Binder changes on the surface of LptE, an LPS-assembly lipoprotein from Burkholderiales

The surface covered here is mostly greasy: strand residues and proline-rich loops offer flat, nonpolar contacts, with a histidine at one side and basic side chains at the margins. The target is LptE, which works with LptD to deliver lipopolysaccharide to the outer surface of the bacterial outer membrane. Every structure and every verdict on binding below was computed; none was measured in an experiment.

Target sequence (LptE): MPGRRALMASLLAGAGLGACGFKLRGATELPFSRIALAGFAPHSPLAEELRRTLAHSAEVVASPAQAQVVLFALSDRRERSVVASTTAGQVRELTLRVRLEFKLATPGGRELIAPTELLLSRDMSYTETFALGKEYEEAQLMKAMQTDIVEQLMRRLAHVKGLAG
Starting binder sequence: SEEEEERRRLFEQGLRLIRRIRRFIREEIEEIPEEYREFERLSALALLRELEEMVERGELTPELLEALLETLREQRREVRRARRAAQ

This is the structural model for those sequences.
Amino acid sequence: MPGRRALMASLLAGAGLGACGFKLRGATELPFSRIALAGFAPHSPLAEELRRTLAHSAEVVASPAQAQVVLFALSDRRERSVVASTTAGQVRELTLRVRLEFKLATPGGRELIAPTELLLSRDMSYTETFALGKEYEEAQLMKAMQTDIVEQLMRRLAHVKGLAG
Amino acid sequence: SEEEEERRRLFEQGLRLIRRIRRFIREEIEEIPEEYREFERLSALALLRELEEMVERGELTPELLEALLETLREQRREVRRARRAAQ
């Protein structure tokens, strides 16, 4: 039986080398185990991505009574601003924004992160080539900004101080 | 046209739901224990904002309206439970 144990150890060592790089970049360690979310819209794509990301490192609970911290979304907005149009009113340039204002507190109301705004923007041009694909490009830019905001939010959560009261 | 009538009907249904959510916030959420009030208020305001945006953009569908109604019903049940626990 020693040969099977040696083979299993060799396979695990090889797999470990390939996996280590991704693990170092993948999961954000959090100073808490249980978090509740409040103030996100039912169909917020940001909230859905945030829940999935949080689940790698903590339990997302439904009730503040079960939570160590509560993340409050004070604003969760996607915005479009026309930057340039033709004299006929055809849109030629947009600015797209994803805006999250949030705070973090204990269930008892002690503030851990003061109200903070995360705002990203991207410009988008309309061309003849993009006339049929403009909704797809806009969606991709919004998604990229959303993911960046979730990553920034996770970093702030990882550096929270004062939980141990 | 039939499409315009459906849009108008959905718009009016959306406005009625907006009024229901505002009433729910004022009359039910504000009466629960203070420690839960901010949690429930912000959640209901997020529901309200999503609905207001859909109505403003003309993007409300019968399916989305029903989903938002179910979300409101679920939150009202939670708020009523919290209110009873305070008595």

The binder is a minibinder of 87 residues, and its second helix did most of the work. There, binder F39 packed on target L37, A38, P64 and V70, while binder L42 and E38 lay on target F72, E38 also forming a salt bridge with target K103. Further along, binder A46 met target G39 and F40, L47 met P42, and E50 held H43. The third helix added binder T71, against target P42. Each mutant below was compared with the baseline, the best design so far.

1. The first mutant carried three changes in helix 2: A46L, L47M and E50R. In the baseline, A46 packed on target G39 and F40, L47 on P42, and E50 on A41 and H43, with side-chain hydrogen bonds to both the backbone and the side chain of H43. Set against the baseline, this mutant was predicted to be far worse, so the baseline stayed. The model gave no trustworthy placement, so new contacts cannot be read. Arginine reverses the charge of E50, which may have cost the hold on H43, but the three changes were not separated.

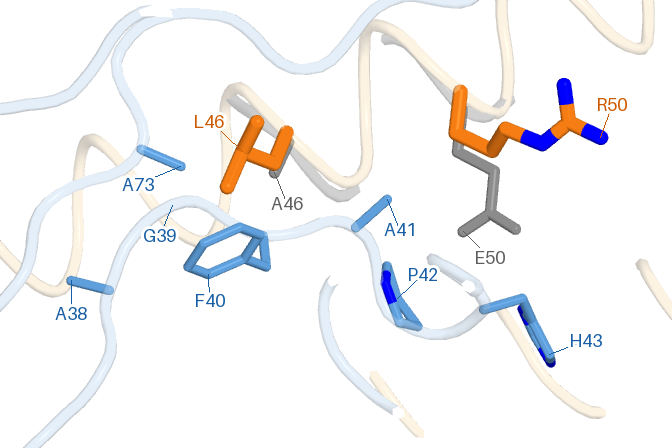
Binder changes A46L and E50R near target G39, F40 and H43, with the old side chains gray, the new ones orange and the target blue, the mutant laid onto the earlier pose. Only one of the repeated predictions is pictured each time, with dashes for its possible hydrogen bonds; only those that persist from model to model count as bonds in the text.

2. Next came A67V and L68Q, both in helix 3. A67 only grazed target H43, and L68 grazed P42 and H43. With these changes made, binding to the target was likely to be comparable, and the baseline was kept. V67 now packed on H43, Q68 still only brushed P42, and binder L64 and E78 gained packing on H43 and S63. Perhaps the larger nonpolar valine offset the more polar glutamine.

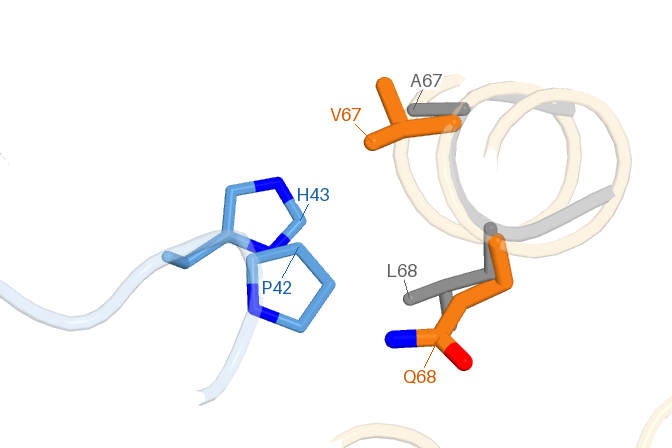
Binder changes A67V and L68Q beside target P42 and H43, with the old binder laid onto the new pose.

3. E38L was a single change in helix 2. E38 packed on target F72 and formed a salt bridge with K103. The change was predicted to leave the binder's hold on the target far looser than the baseline's, and it was dropped. No reliable pose emerged, but leucine has no charge to offer K103, which probably mattered.

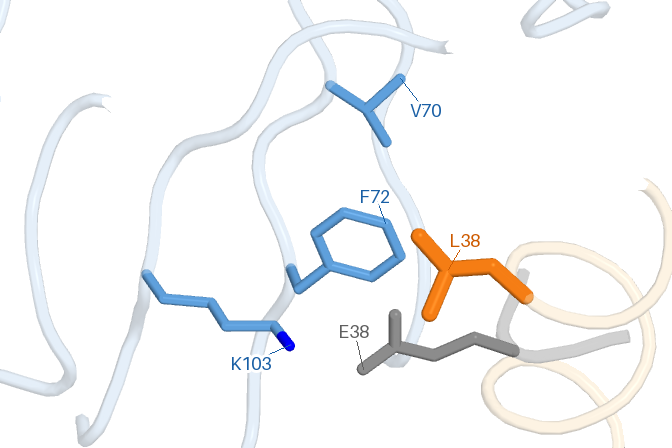
Binder change E38L near target F72 and K103, with the mutant laid onto the earlier pose.

4. This mutant combined F39V, L47I and E50K, all in helix 2. F39 packed on target L37, A38, P64 and V70; L47 packed on P42; E50 packed on A41 and H43 and hydrogen-bonded to H43. The mutant was expected to associate with the target less readily than the baseline, which therefore stood. The new contacts could not be placed with confidence. Valine is smaller than phenylalanine and lacks its ring, a plausible loss, though the other two changes may share the blame.

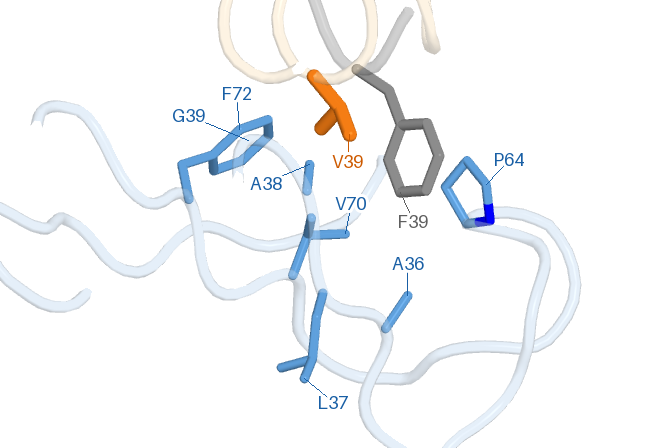
Binder change F39V near target L37, A38, P64 and V70, with the mutant laid onto the earlier pose.

5. F39L tested that position alone, replacing the ring that lay on target L37, A38, P64 and V70. Against the baseline, F39L was predicted to be far worse and was not carried forward. Its pose was too uncertain to interpret. Since leucine is also greasy, the result suggests that the aromatic ring itself counted here.

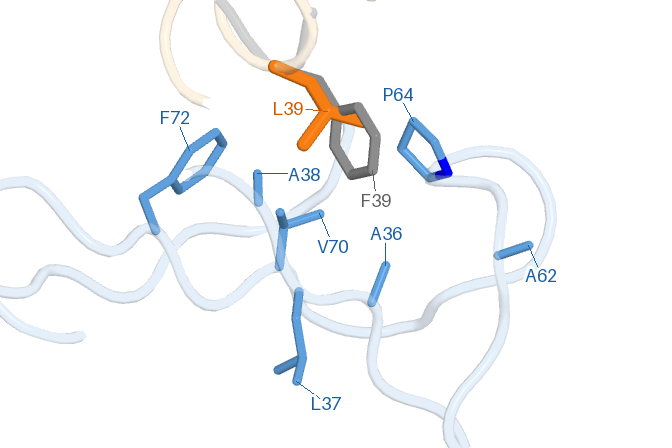
Binder change F39L near target L37, A38, P64 and V70, with the mutant laid onto the earlier pose.

6. E38V in helix 2 was paired with T71V in helix 3. E38 packed on target F72 and bridged to K103, and T71 packed on P42. If both changes were made, binding to the target was likely to be far poorer, so the baseline remained. Again the model settled on no dependable arrangement. Valine, like leucine, cannot pair with the charge on K103, a likely part of the loss, although T71V was not tested alone.

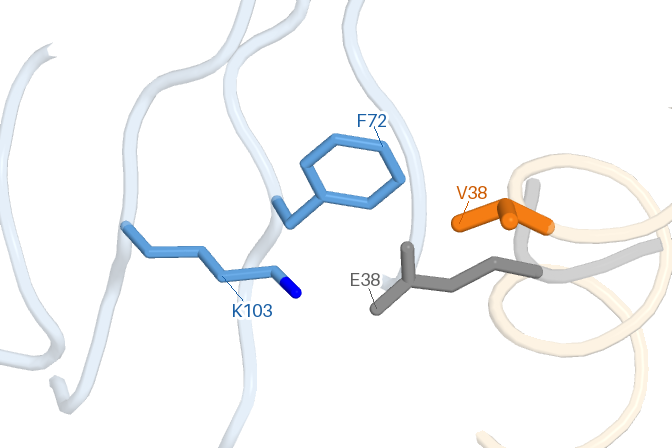
Binder change E38V near target F72 and K103, with the mutant laid onto the earlier pose.

7. E35F changed one residue near the start of helix 2, where E35 made only slight contact with target P107. The change was predicted to leave the binder's hold on the target far tighter than before, and this mutant became the baseline. F35 packed on target P64, A65, P107 and G108. Nearby, binder Y36 gained packing on A65, while E50 and L68 gained it on P42. A large aromatic side chain probably suits this proline-rich patch better than a charged one.

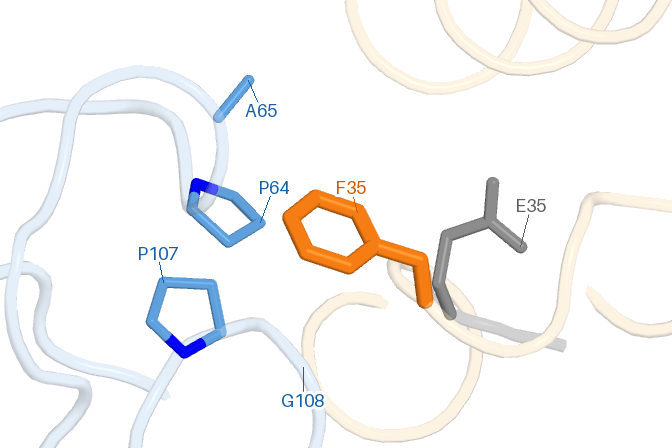
Binder change E35F beside target P64, A65, P107 and G108.

8. S43N in helix 2 came with T71A in helix 3. The S43 side chain hydrogen-bonded to the backbone of target G39, and T71 packed on P42. This mutant was expected to associate with the target more readily than the baseline, and it took over that role. N43 kept the hydrogen bond and added packing on A38, whereas A71 only skimmed P42, and binder E50 and L68 lost their packing there. Asparagine, larger yet still polar, may have made up for those losses, but the pair was not split.

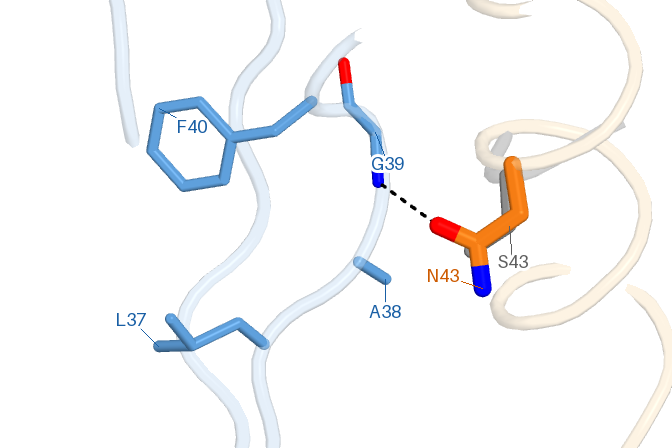
Binder change S43N beside target A38, G39 and F40.

9. Three changes followed: R49M and E50R in helix 2, and L64I in helix 3. R49 sat near target R77, a like charge; E50 packed on A41 and H43 and hydrogen-bonded to H43; L64 just reached H43. Against the baseline, the mutant was predicted to be far worse and was set aside. M49 removed the like charge but hardly met R77, I64 held nothing steadily, and R50 kept only A41. Losing the E50 hydrogen bonds to H43 is the likeliest cost, though the changes came together.

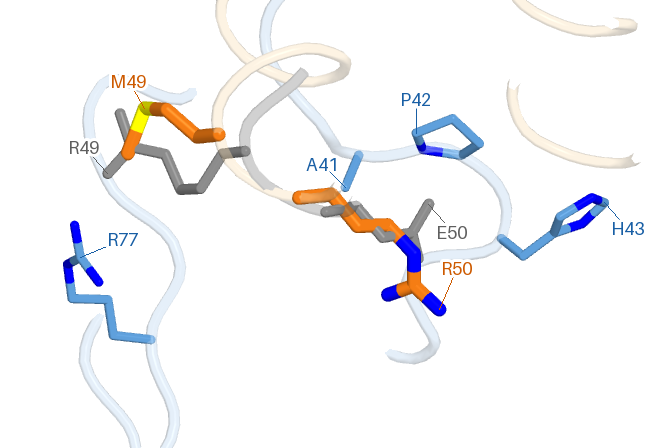
Binder changes R49M and E50R near target A41, H43 and R77.

10. F35I, E38L and F39Y all fell in helix 2. F35 packed on target P64, A65 and P107; E38 packed on F72 and bridged to K103; F39 packed on A36, L37, A38, P64 and V70. With all three made, binding to the target was likely to be far poorer, and the baseline held. I35 kept only P107, and L38 kept F72 without the salt bridge. Y39 lost A36 and L37, though its side chain gained a hydrogen bond to the backbone of A62. The lost packing and charge pairing probably outweighed that gain.

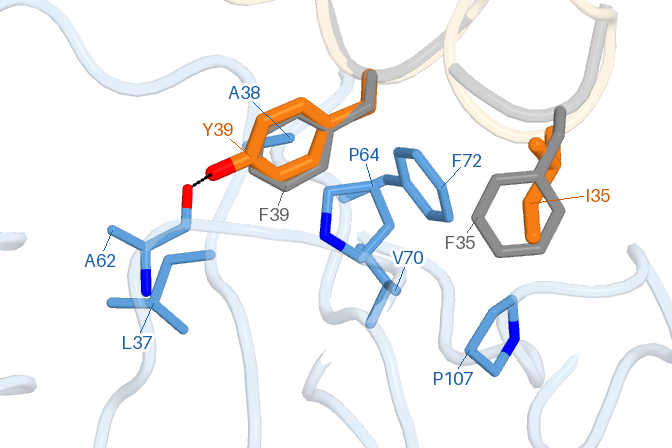
Binder changes F35I and F39Y near target A38, A62, P64, V70 and P107.

11. F39M again changed one residue, the ring packed on target A36, L37, A38, P64 and V70. It was predicted to leave the binder's hold on the target far looser than the baseline's, and the baseline was retained. M39 reached only A38 and P64. Elsewhere, binder N43 lost its packing on A38, and E50 lost its packing on H43 and its hydrogen bond to that residue's backbone. A flexible, nonaromatic chain seems a poor stand-in for the ring.

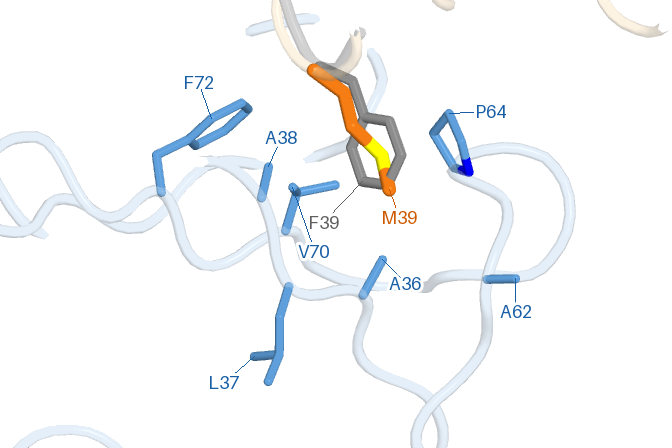
Binder change F39M near target A36, L37, A38, P64 and V70.

12. E38D and N43L were made together in helix 2. E38 packed on target F72 and bridged to K103; N43 packed on A38 and hydrogen-bonded to the backbone of G39. The mutant was expected to associate with the target far less readily than the baseline, which was kept. No firm pose was available. Aspartate keeps the charge but is shorter, and leucine cannot make the side-chain hydrogen bond; either could have hurt.

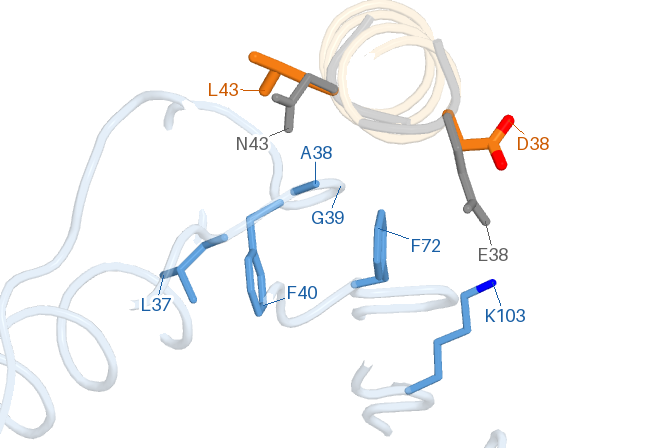
Binder changes E38D and N43L near target A38, G39, F72 and K103, with the mutant laid onto the earlier pose.

13. L45I in helix 2 and A82I in helix 3 changed residues with no steady contact with the target. Against the baseline, the mutant was predicted to be equivalent and was not adopted. Neither isoleucine gained a steady contact, which fits positions away from the interface.

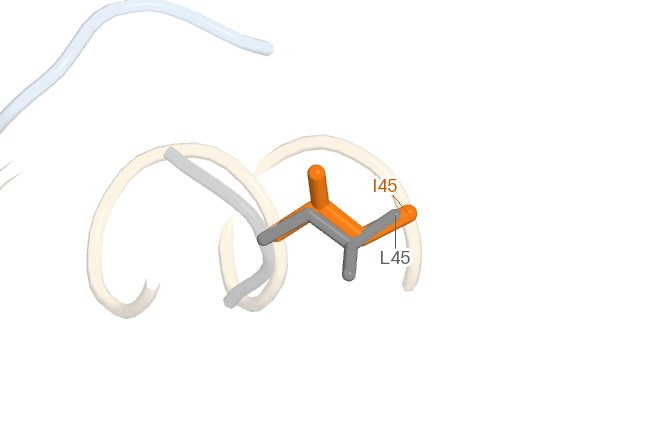
Binder change L45I, with no target residue close enough to be drawn.

14. N43D in helix 2 was joined by L69R in helix 3. N43 packed on target A38 and hydrogen-bonded to the backbone of G39; L69 had no steady contact. If both were made, binding to the target was likely to be far poorer, so the baseline stayed. The new pose was unreliable. Aspartate brings a charge where asparagine is neutral, which may not suit this spot, but L69R could also have contributed.

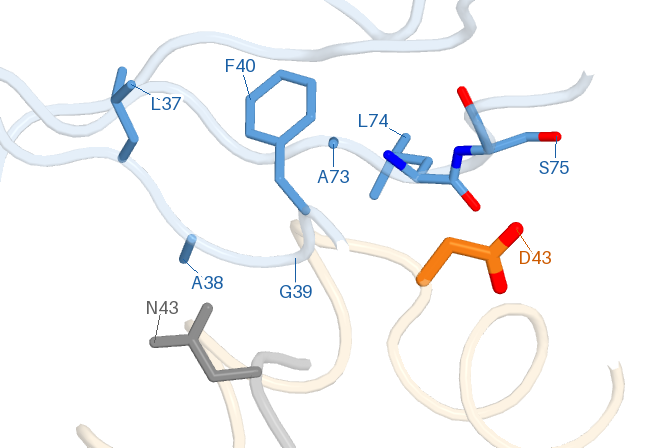
Binder change N43D near target A38, G39 and F40, with the mutant laid onto the earlier pose.

15. N43L and A46I in helix 2 were combined with A71E in helix 3. N43 packed on target A38 and hydrogen-bonded to the backbone of G39, A46 packed on G39 and F40, and A71 lightly touched P42. Together they were predicted to leave the binder's hold on the target far looser than the baseline's, and none was kept. The model offered no clear view of the new contacts. Loss of the polar N43 side chain is one possible cause among three.

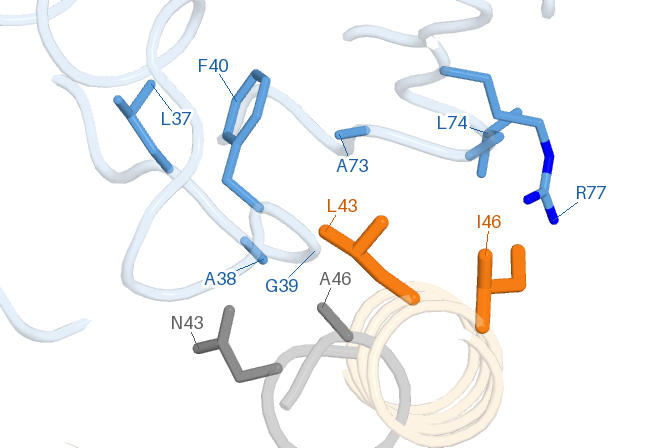
Binder changes N43L and A46I near target A38, G39 and F40, with the mutant laid onto the earlier pose.

16. L42A in helix 2 came with A67S and R80E in helix 3. L42 packed on target F72, A67 barely met H43, and R80 had no steady contact. This mutant was expected to associate with the target more readily than the baseline, and it replaced it. A42 packed on both A38 and F72, S67 hydrogen-bonded to the H43 side chain, and binder L64 gained packing on H43; E80 still touched nothing steadily. The polar serine may have helped at H43, but the changes were not separated.

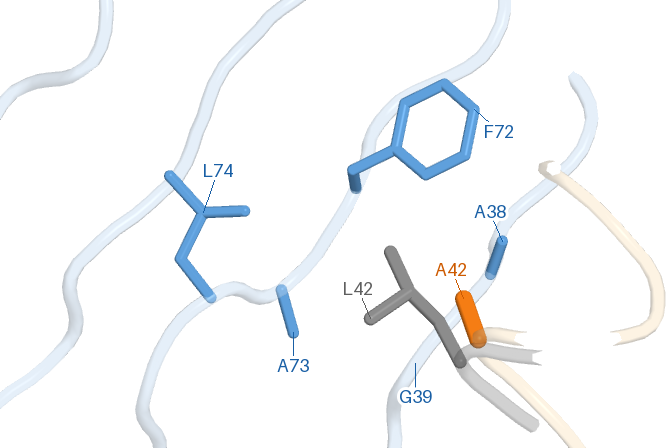
Binder change L42A beside target A38, G39 and F72.

The mutant from paragraph 16 was the overall best, predicted to bind far better than the starting design. It carries E35F, L42A, S43N, A67S, T71A and R80E.

Final binder sequence: SEEEEERRRLFEQGLRLIRRIRRFIREEIEEIPEFYREFERANALALLRELEEMVERGELTPELLESLLEALREQRREVERARRAAQ

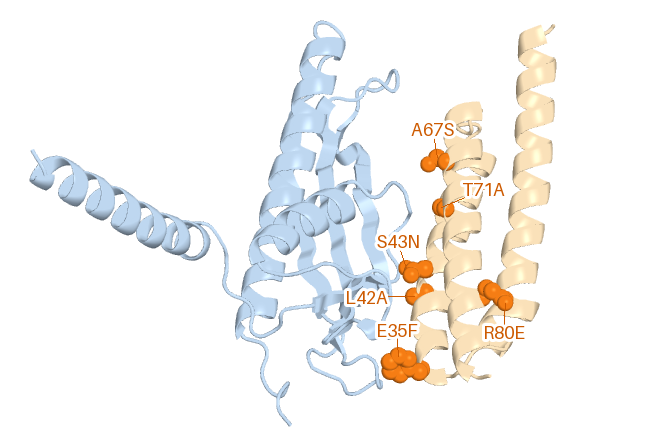
The whole final complex, with the target pale blue, the binder pale orange and the side chains that differ from the start shown as orange spheres.

What this target wants from a binder, as far as the predictions go, is a helix that lays aromatic rings on its greasy patch and places polar groups at the edges. The clearest evidence is at binder positions 39, 35 and 38. Position 39 favors phenylalanine against target A36, L37, A38, P64 and V70: leucine and methionine each fared far worse alone, and valine and tyrosine appeared only in losing combinations. Position 35 favors phenylalanine over glutamate against P64, A65 and P107. Position 38 favors glutamate, which meets both F72 and K103; leucine alone was far worse, and valine and aspartate also sat in losing groups.

Other lessons are less certain because changes came together. Asparagine at 43 and glutamate at 50 look worth keeping for their hydrogen bonds to G39 and H43. Small alanines at 42, 46 and 71 fit the best design, as does serine at 67 beside H43. The predictions advise against a positive charge at 50, a nonpolar or negatively charged side chain at 43, and bulkier residues at 46, while leaving open how much each contributed.